# Reading a minibinder's interface with a helix-turn-helix regulator

Our target is a helix-turn-helix transcriptional regulator from Streptomycetaceae, possibly just one domain of it: MTSYDGARARTLRLEARIGIEDLATAAGVSPNTVRSAESGHHQPRPRVADAIARALGVDLSELTPLKTVLTLRDARCRLGLSQAEMAARIGVVRQMVSQVERGVSGVRSPRTWAAAYGLTATQWAGAQKASRDLVRQKVAAQAHRRREQHLRGDST

And here is our starting design, a 63-residue minibinder with three helices: SSYYSDDEAMDLAKEIYPYFAGQEEEVFEEFKEDMKEQGYDPDDFDLDSDELFDFKIKKYLNR

Here is the predicted structure of the unmutated complex.
Amino acid sequence: MTSYDGARARTLRLEARIGIEDLATAAGVSPNTVRSAESGHHQPRPRVADAIARALGVDLSELTPLKTVLTLRDARCRLGLSQAEMAARIGVVRQMVSQVERGVSGVRSPRTWAAAYGLTATQWAGAQKASRDLVRQKVAAQAHRRREQHLRGDST
Amino acid sequence: SSYYSDDEAMDLAKEIYPYFAGQEEEVFEEFKEDMKEQGYDPDDFDLDSDELFDFKIKKYLNR
């Protein structure tokens, strides 16, 4: 699930009468990056999302509306921060942020981490659970596809 | 049921992380080539991309 609303970004760009190439120049990204972000096929990097919002003259939250279920990655992306930037904020290495966001590691100081992510302690616990659930879903889906391919005995 | 399946999936995820720990940059470059072949701009992705994690899962399951 992505938090970036590419359709909203495109609407705002068109309302401002800004072409894709002019927006790309203002945001410091390639035109294909703008097209990709507007398409909704994948979530743009946090710095790209932030740069597009700034170039459109809107707050990043207008392009990253709250979802019913918010993961830790969603919360970080709404702040416009990369994993490396979040790691610097907390005082850990990037890999620790990655492990925590994937549910592989817990944290010793949840209040510190919650504050860095802009979350209350309750929101942190919920986002941590959502992050772990998403990873479980992704892994289970791919394991199922792999097993289906194996049972069919195809692939040359 | 789903609870049992969820526990197995998380155990698998915990295996994936150390498997790639010493080769994160190599896997990232391989992933970027895969995205380029699919018509994406590889500069649209970074180390925290969900698509990279999906790529790692697939690669691990096919090891």
């Amino acid at each position: 699930m992505t938090s970036y609303d590419g359709a909203r970004a495109r609407t705002l760009r068109l309302e401002a009468r800004i072409g894709i190439e002019d927006l790309a120049t203002a945001a410091g990204v390639s035109p294909n990056t703008v097209r990709s972000a507007e398409s909704g096929h994948h979530q743009p990097r946090p710095r790209v999302a932030d740069a597009i919002a700034r170039a459109l003259g809107v707050d990043l939250s207008e392009l990253t509306p709250l979802k019913t279920v918010l993961t830790l990655r969603d919360a970080r992306c709404r702040l416009g921060l990369s994993q490396a930037e979040m790691a610097a904020r907390i005082g850990v290495v990037r890999q620790m942020v990655s492990q925590v966001e994937r549910g592989v590691s817990g944290v010793r100081s949840p209040r510190t981490w919650a504050a860095a992510y802009g979350l209350t302690a309750t929101q942190w616990a919920g986002a941590q659970k959502a992050s772990r659930d998403l990873v479980r879903q992704k892994v289970a889906a791919q394991a199922h596809r792999r097993r289906e391919q194996h049972l069919r005995g195809d692939s040359t | 049921s789903s609870y049992y399946s969820d526990d197995e999936a998380m155990d698998l995820a915990k295996e994936i992380y150390p498997y790639f720990a010493g080769q994160e940059e190599e896997v990232f470059e391989e992933f970027k080539e895969d995205m380029k072949e699919q018509g994406y701009d590889p500069d649209d992705f970074d180390l925290d991309s969900d698509e990279l994690f999906d790529f790692k899962i697939k690669k691990y399951l096919n090891r």

The site is rich in arginine. It takes in a helical stretch of the target from R132 to R147, a patch from R94 to V104, and a flank that includes T33, H42, R45, R73 and R76.

Keep in mind that every structure and outcome here is computed, with no affinity measured. In each round we compare a variant with the template, meaning the best design so far.

## 1. Q38→K/F53→L

We begin with Q38→K/F53→L, which ranks higher and becomes the template. Binder position 38, in helix 2, has no stable contact with the target either way. In helix 3, phenylalanine 53 rests against the target's R102 and V135, while leucine lies between R102 and K138. The smaller side chain may fit better between those long stems, but the paired edits leave the credit uncertain.

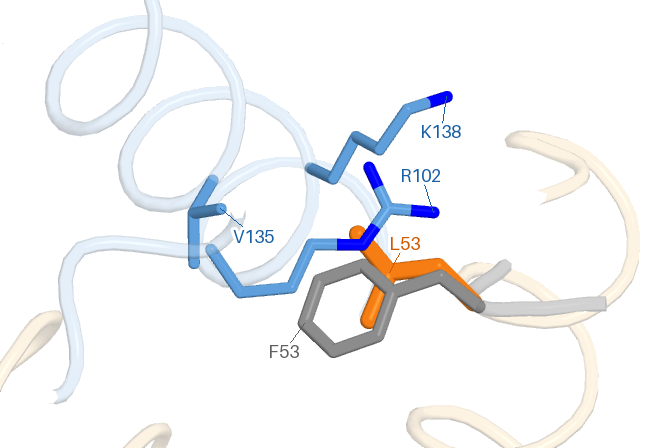
F53→L beside target R102, V135 and K138, with the old side chain gray, the new one orange and target residues blue. Each close-up shows one of several predicted models, with close polar atoms joined by dashes; a bond that most other predictions lack is treated as absent in the text.

## 2. Y4→L/D6→E

Y4→L/D6→E is expected to enhance affinity, so we carry both edits forward. In the binder's opening loop, leucine reaches the target's A143, where tyrosine had no lasting partner. In helix 1, glutamate still touches target R136 but loses aspartate's salt bridge. Perhaps the new nonpolar contact outweighs that loss.

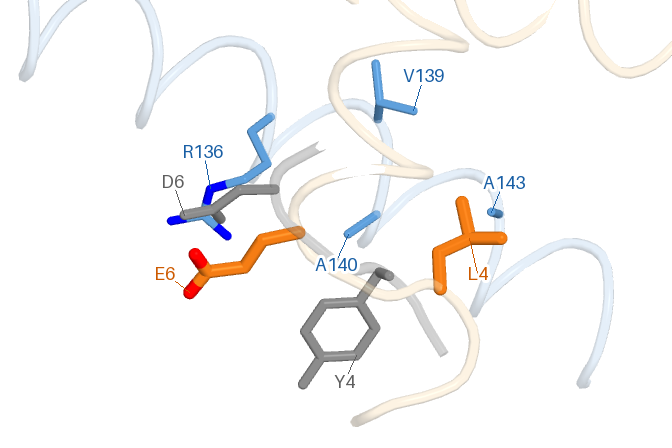
Y4→L/D6→E with target R136, V139, A140 and A143.

## 3. L4→E/E6→L

Now exchange those two residues. L4→E/E6→L underperforms in silico, and the template stays. Position 4 lets go of the target's A143, and position 6 of its R136. The composition is identical, which suggests that placement matters: nonpolar near the alanine, acidic near the arginine.

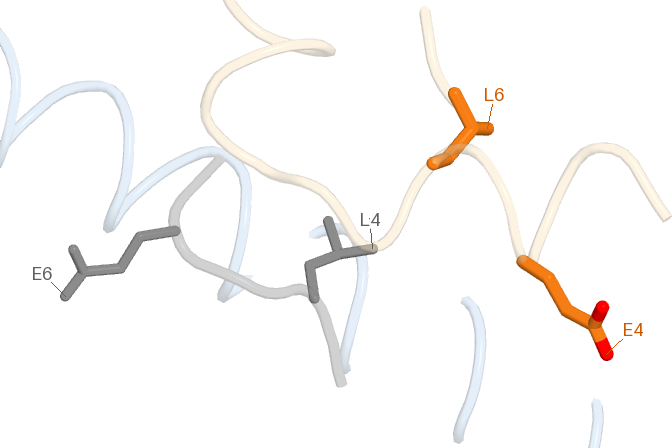
L4→E/E6→L, with the old binder overlaid on the new pose.

## 4. L61→Q

L61→Q is predicted to bind far worse and is dropped. Late in helix 3, leucine sits against the target's Q142 and A143, its backbone hydrogen-bonded to R146. With glutamine, the binder cannot be placed reliably. A polar amide is probably a poor substitute for that hydrophobic packing.

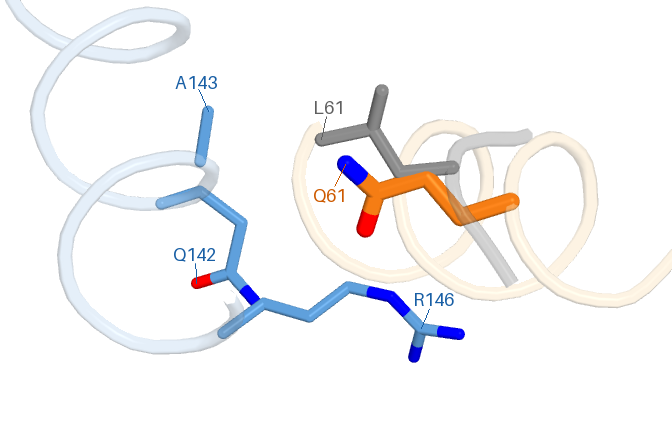
L61→Q with target Q142, A143 and R146.

## 5. E6→D/L52→V

E6→D/L52→V is predicted to be beneficial, giving us a new template. Back at position 6, aspartate restores the salt bridge to target R136, now with the binder's L4 in place. Position 52, in helix 3, makes no consistent contact before or after. The bridge is the visible explanation, though valine could contribute indirectly.

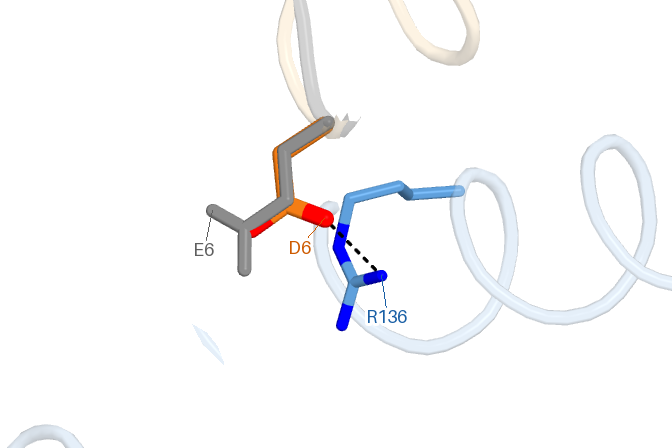
E6→D beside target R136, with the old binder overlaid on the new pose.

## 6. P18→A

P18→A outperforms the template in silico, and we keep it. Neither residue holds on to the target, so the contacts don't explain this. One possibility is a steadier helix 1, since alanine supplies the backbone hydrogen-bond donor that proline lacks.

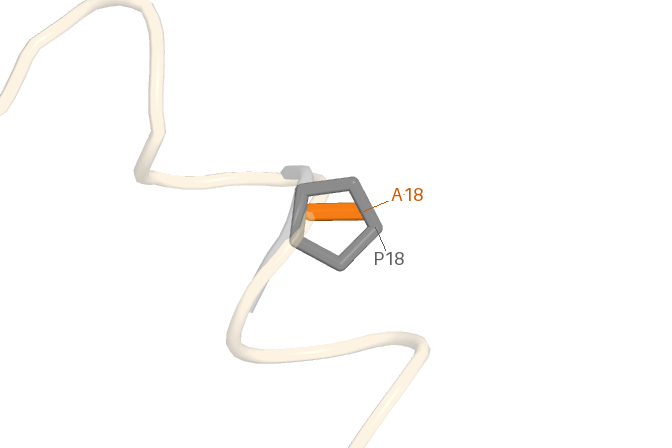
P18→A, with the old binder overlaid on the new pose.

## 7. S1→N/I57→K

S1→N/I57→K ranks far lower, so we set it aside. In the template, the terminal serine hydrogen-bonds to target H144, and the isoleucine in helix 3 nestles among target K138, V139 and Q142. The variant has no dependable pose. Trading hydrophobic packing for a positive charge beside K138 is a likely cause, though we can't separate the edits.

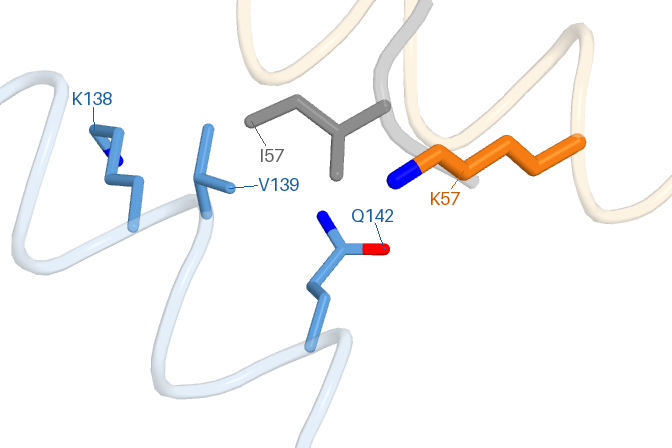
I57→K with target K138, V139 and Q142, the variant overlaid on the template's pose.

## 8. D43→E/D50→V

D43→E/D50→V is expected to reduce affinity sharply, and the template holds. Loop position 43 gives up only a glancing touch on target R45. In helix 3, valine 50 stays against target K138 but cannot make aspartate's salt bridge to R102. The binder's Y17 also loses its hydrogen bonds, so the disturbance seems to spread.

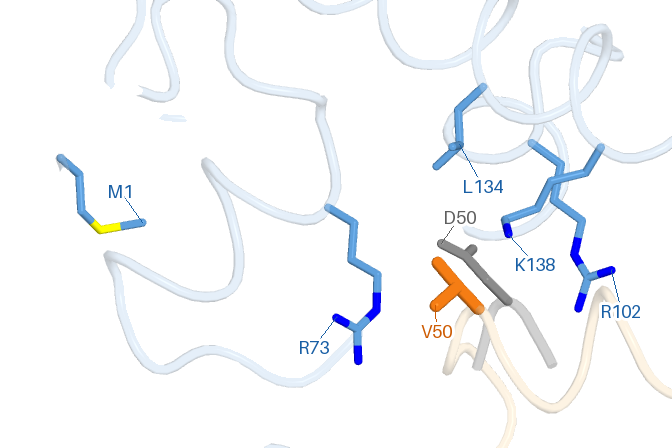
D50→V with target R73, R102, L134 and K138.

## 9. M10→E/D50→V

With M10→E/D50→V, the design is predicted to bind worse and isn't kept. Methionine in helix 1 only grazes the target, whereas glutamate forms a salt bridge with its R132. Valine again forfeits the bridge to target R102. The new charge pair may soften that loss, but neither edit is tested alone.

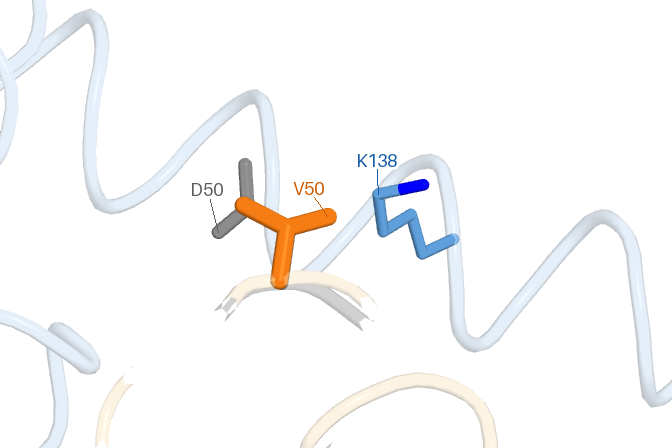
D50→V beside target K138, with the old binder overlaid on the new pose.

## 10. L12→E/K14→R

L12→E/K14→R ranks lower, leaving the template unchanged. Both edits sit in helix 1. Arginine settles against target V104, which lysine merely brushes, and glutamate keeps leucine's contact with target V139. A surviving contact can still be a poor match: a carboxylate against valine probably sheds water for little return.

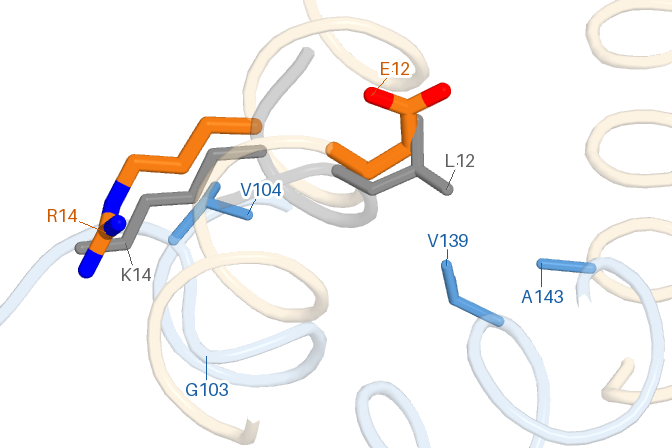
L12→E/K14→R with target G103, V104, V139 and A143.

## 11. D54→V/L61→Y

D54→V/L61→Y is predicted to be strongly deleterious, and we discard it. No trustworthy pose emerges, so we reason from the template's helix 3. Valine removes a salt bridge to target K138, while tyrosine brings a bulky ring where leucine meets target Q142 and A143. Either or both could be responsible.

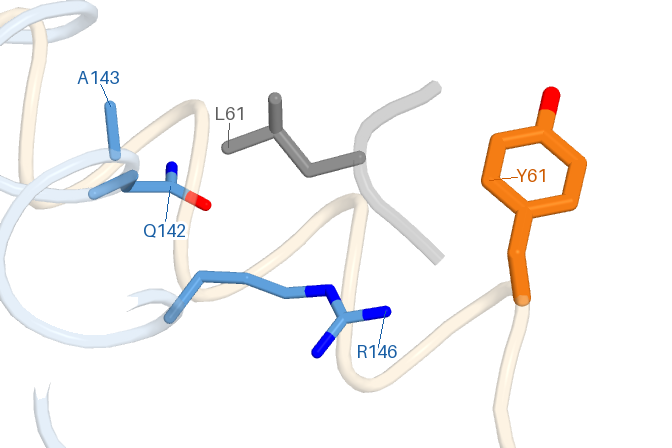
L61→Y with target Q142, A143 and R146, the variant overlaid on the template's pose.

## 12. Y17→F/L53→F

Next, Y17→F/L53→F underperforms in silico and goes no further. In helix 1, tyrosine hydrogen-bonds to target S98 and the backbone of Q99. Phenylalanine keeps most of the packing but neither bond. At binder position 53, the ring touches target V135 and V139 in place of K138, retaining R102. The missing hydroxyl may matter, and a preference for leucine at 53 would agree with round 1.

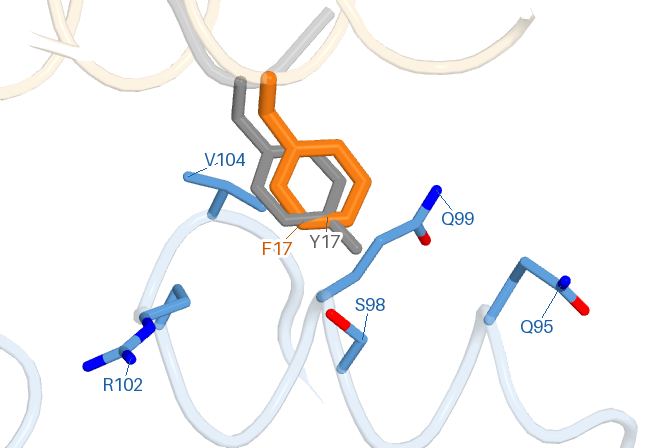
Y17→F with target Q95, S98, Q99, R102 and V104.

## 13. A9→W/Y17→E

A9→W/Y17→E is expected to reduce affinity, so neither edit stays. In helix 1, tryptophan spreads over target R136, V139, A140 and A143, a surface alanine hardly reaches. Glutamate 17 still bonds to target S98 and touches V104, but loses Q99 and R102. Apparently the added bulk doesn't make up for the tyrosine ring, or carries a cost of its own.

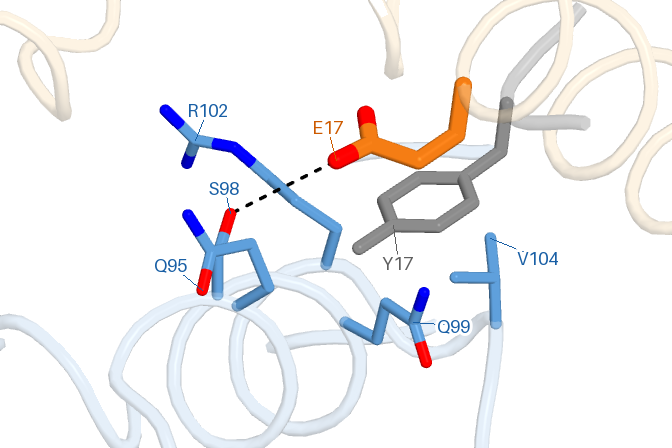
Y17→E with target Q95, S98, Q99, R102 and V104.

## 14. L12→W

L12→W ranks far lower, and we retain leucine. Both side chains touch target V139, but with tryptophan the binder's Y17 loses its bond to the target's Q99 backbone and its contact with R102. The large ring may shift how helix 1 sits.

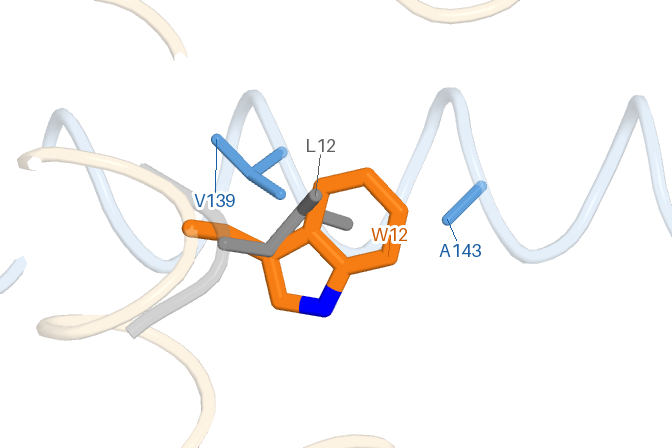
L12→W with target V139 and A143.

## 15. D46→T/L53→K

D46→T/L53→K is predicted to bind much worse, and the template stands. The variant's position on the target is uncertain. Threonine removes the loop's salt bridge to target R45, and lysine puts a positive charge where leucine lay between target R102 and K138. Both plausibly clash with this site's taste for acids.

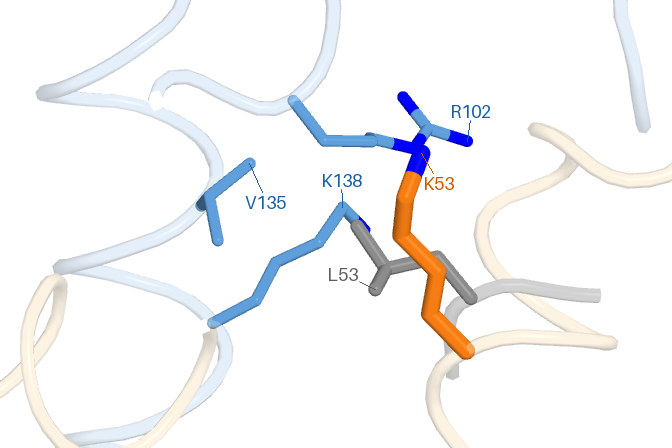
L53→K with target R102, V135 and K138, the variant overlaid on the template's pose.

## 16. D6→L

D6→L is predicted to be deleterious, so aspartate stays. Leucine still leans on target R136, but the salt bridge goes, as do the binder's contacts from D44 to target T33 and from E51 to target H42. This single edit supports the idea that charge matters at position 6.

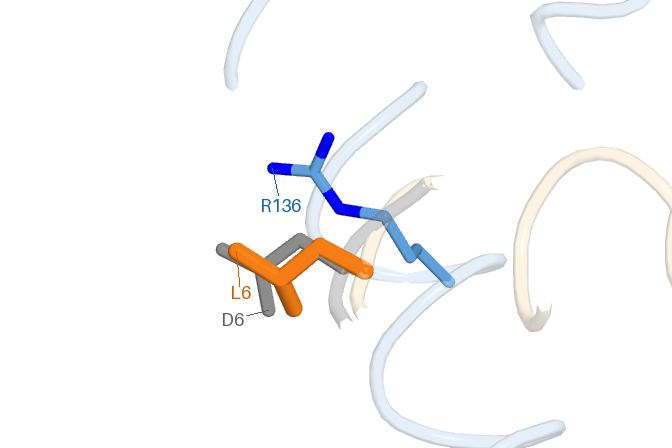
D6→L beside target R136.

## 17. F45→Y

F45→Y is predicted to be neutral, and we stay with the template. In the loop before helix 3, phenylalanine rests on target H42, while tyrosine finds no regular partner. That contact seems to contribute little.

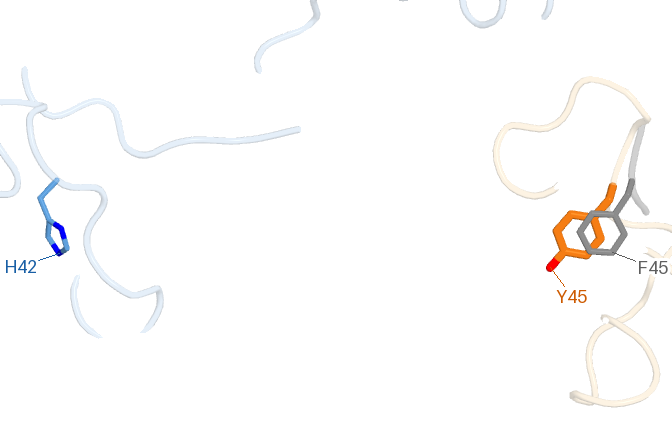
F45→Y beside target H42.

## What the predictions favor

The best design is the template from round 6, which ranks far higher than the start and carries Y4→L/P18→A/Q38→K/L52→V/F53→L: SSYLSDDEAMDLAKEIYAYFAGQEEEVFEEFKEDMKEKGYDPDDFDLDSDEVLDFKIKKYLNR

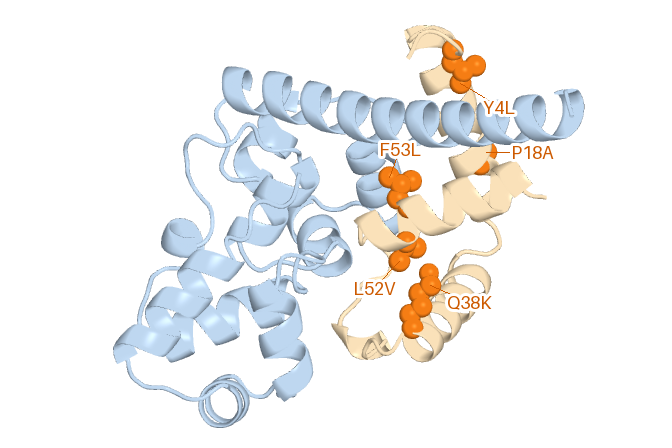
The final complex, with the target pale blue, the binder pale orange and side chains that differ from the start as orange spheres.

So what does this target want? The predictions favor acids facing its basic residues: binder D6 at target R136, D46 at R45, D50 at R102 and D54 at K138. Of these, only D6 is tested alone. The binder's E24 and D48 also form salt bridges, but are never edited.

They also favor medium-sized aliphatic side chains at binder positions 12, 53, 57 and 61, and probably 4. Tyrosine appears to suit position 17, where it both packs and hydrogen-bonds, and alanine is preferred to proline next door.

They disfavor tryptophan at 12, glutamine at 61 and leucine at 6. With the caution that paired edits deserve, they also argue against removing the bridging acids or putting charges in the hydrophobic positions, especially lysine beside the target's K138.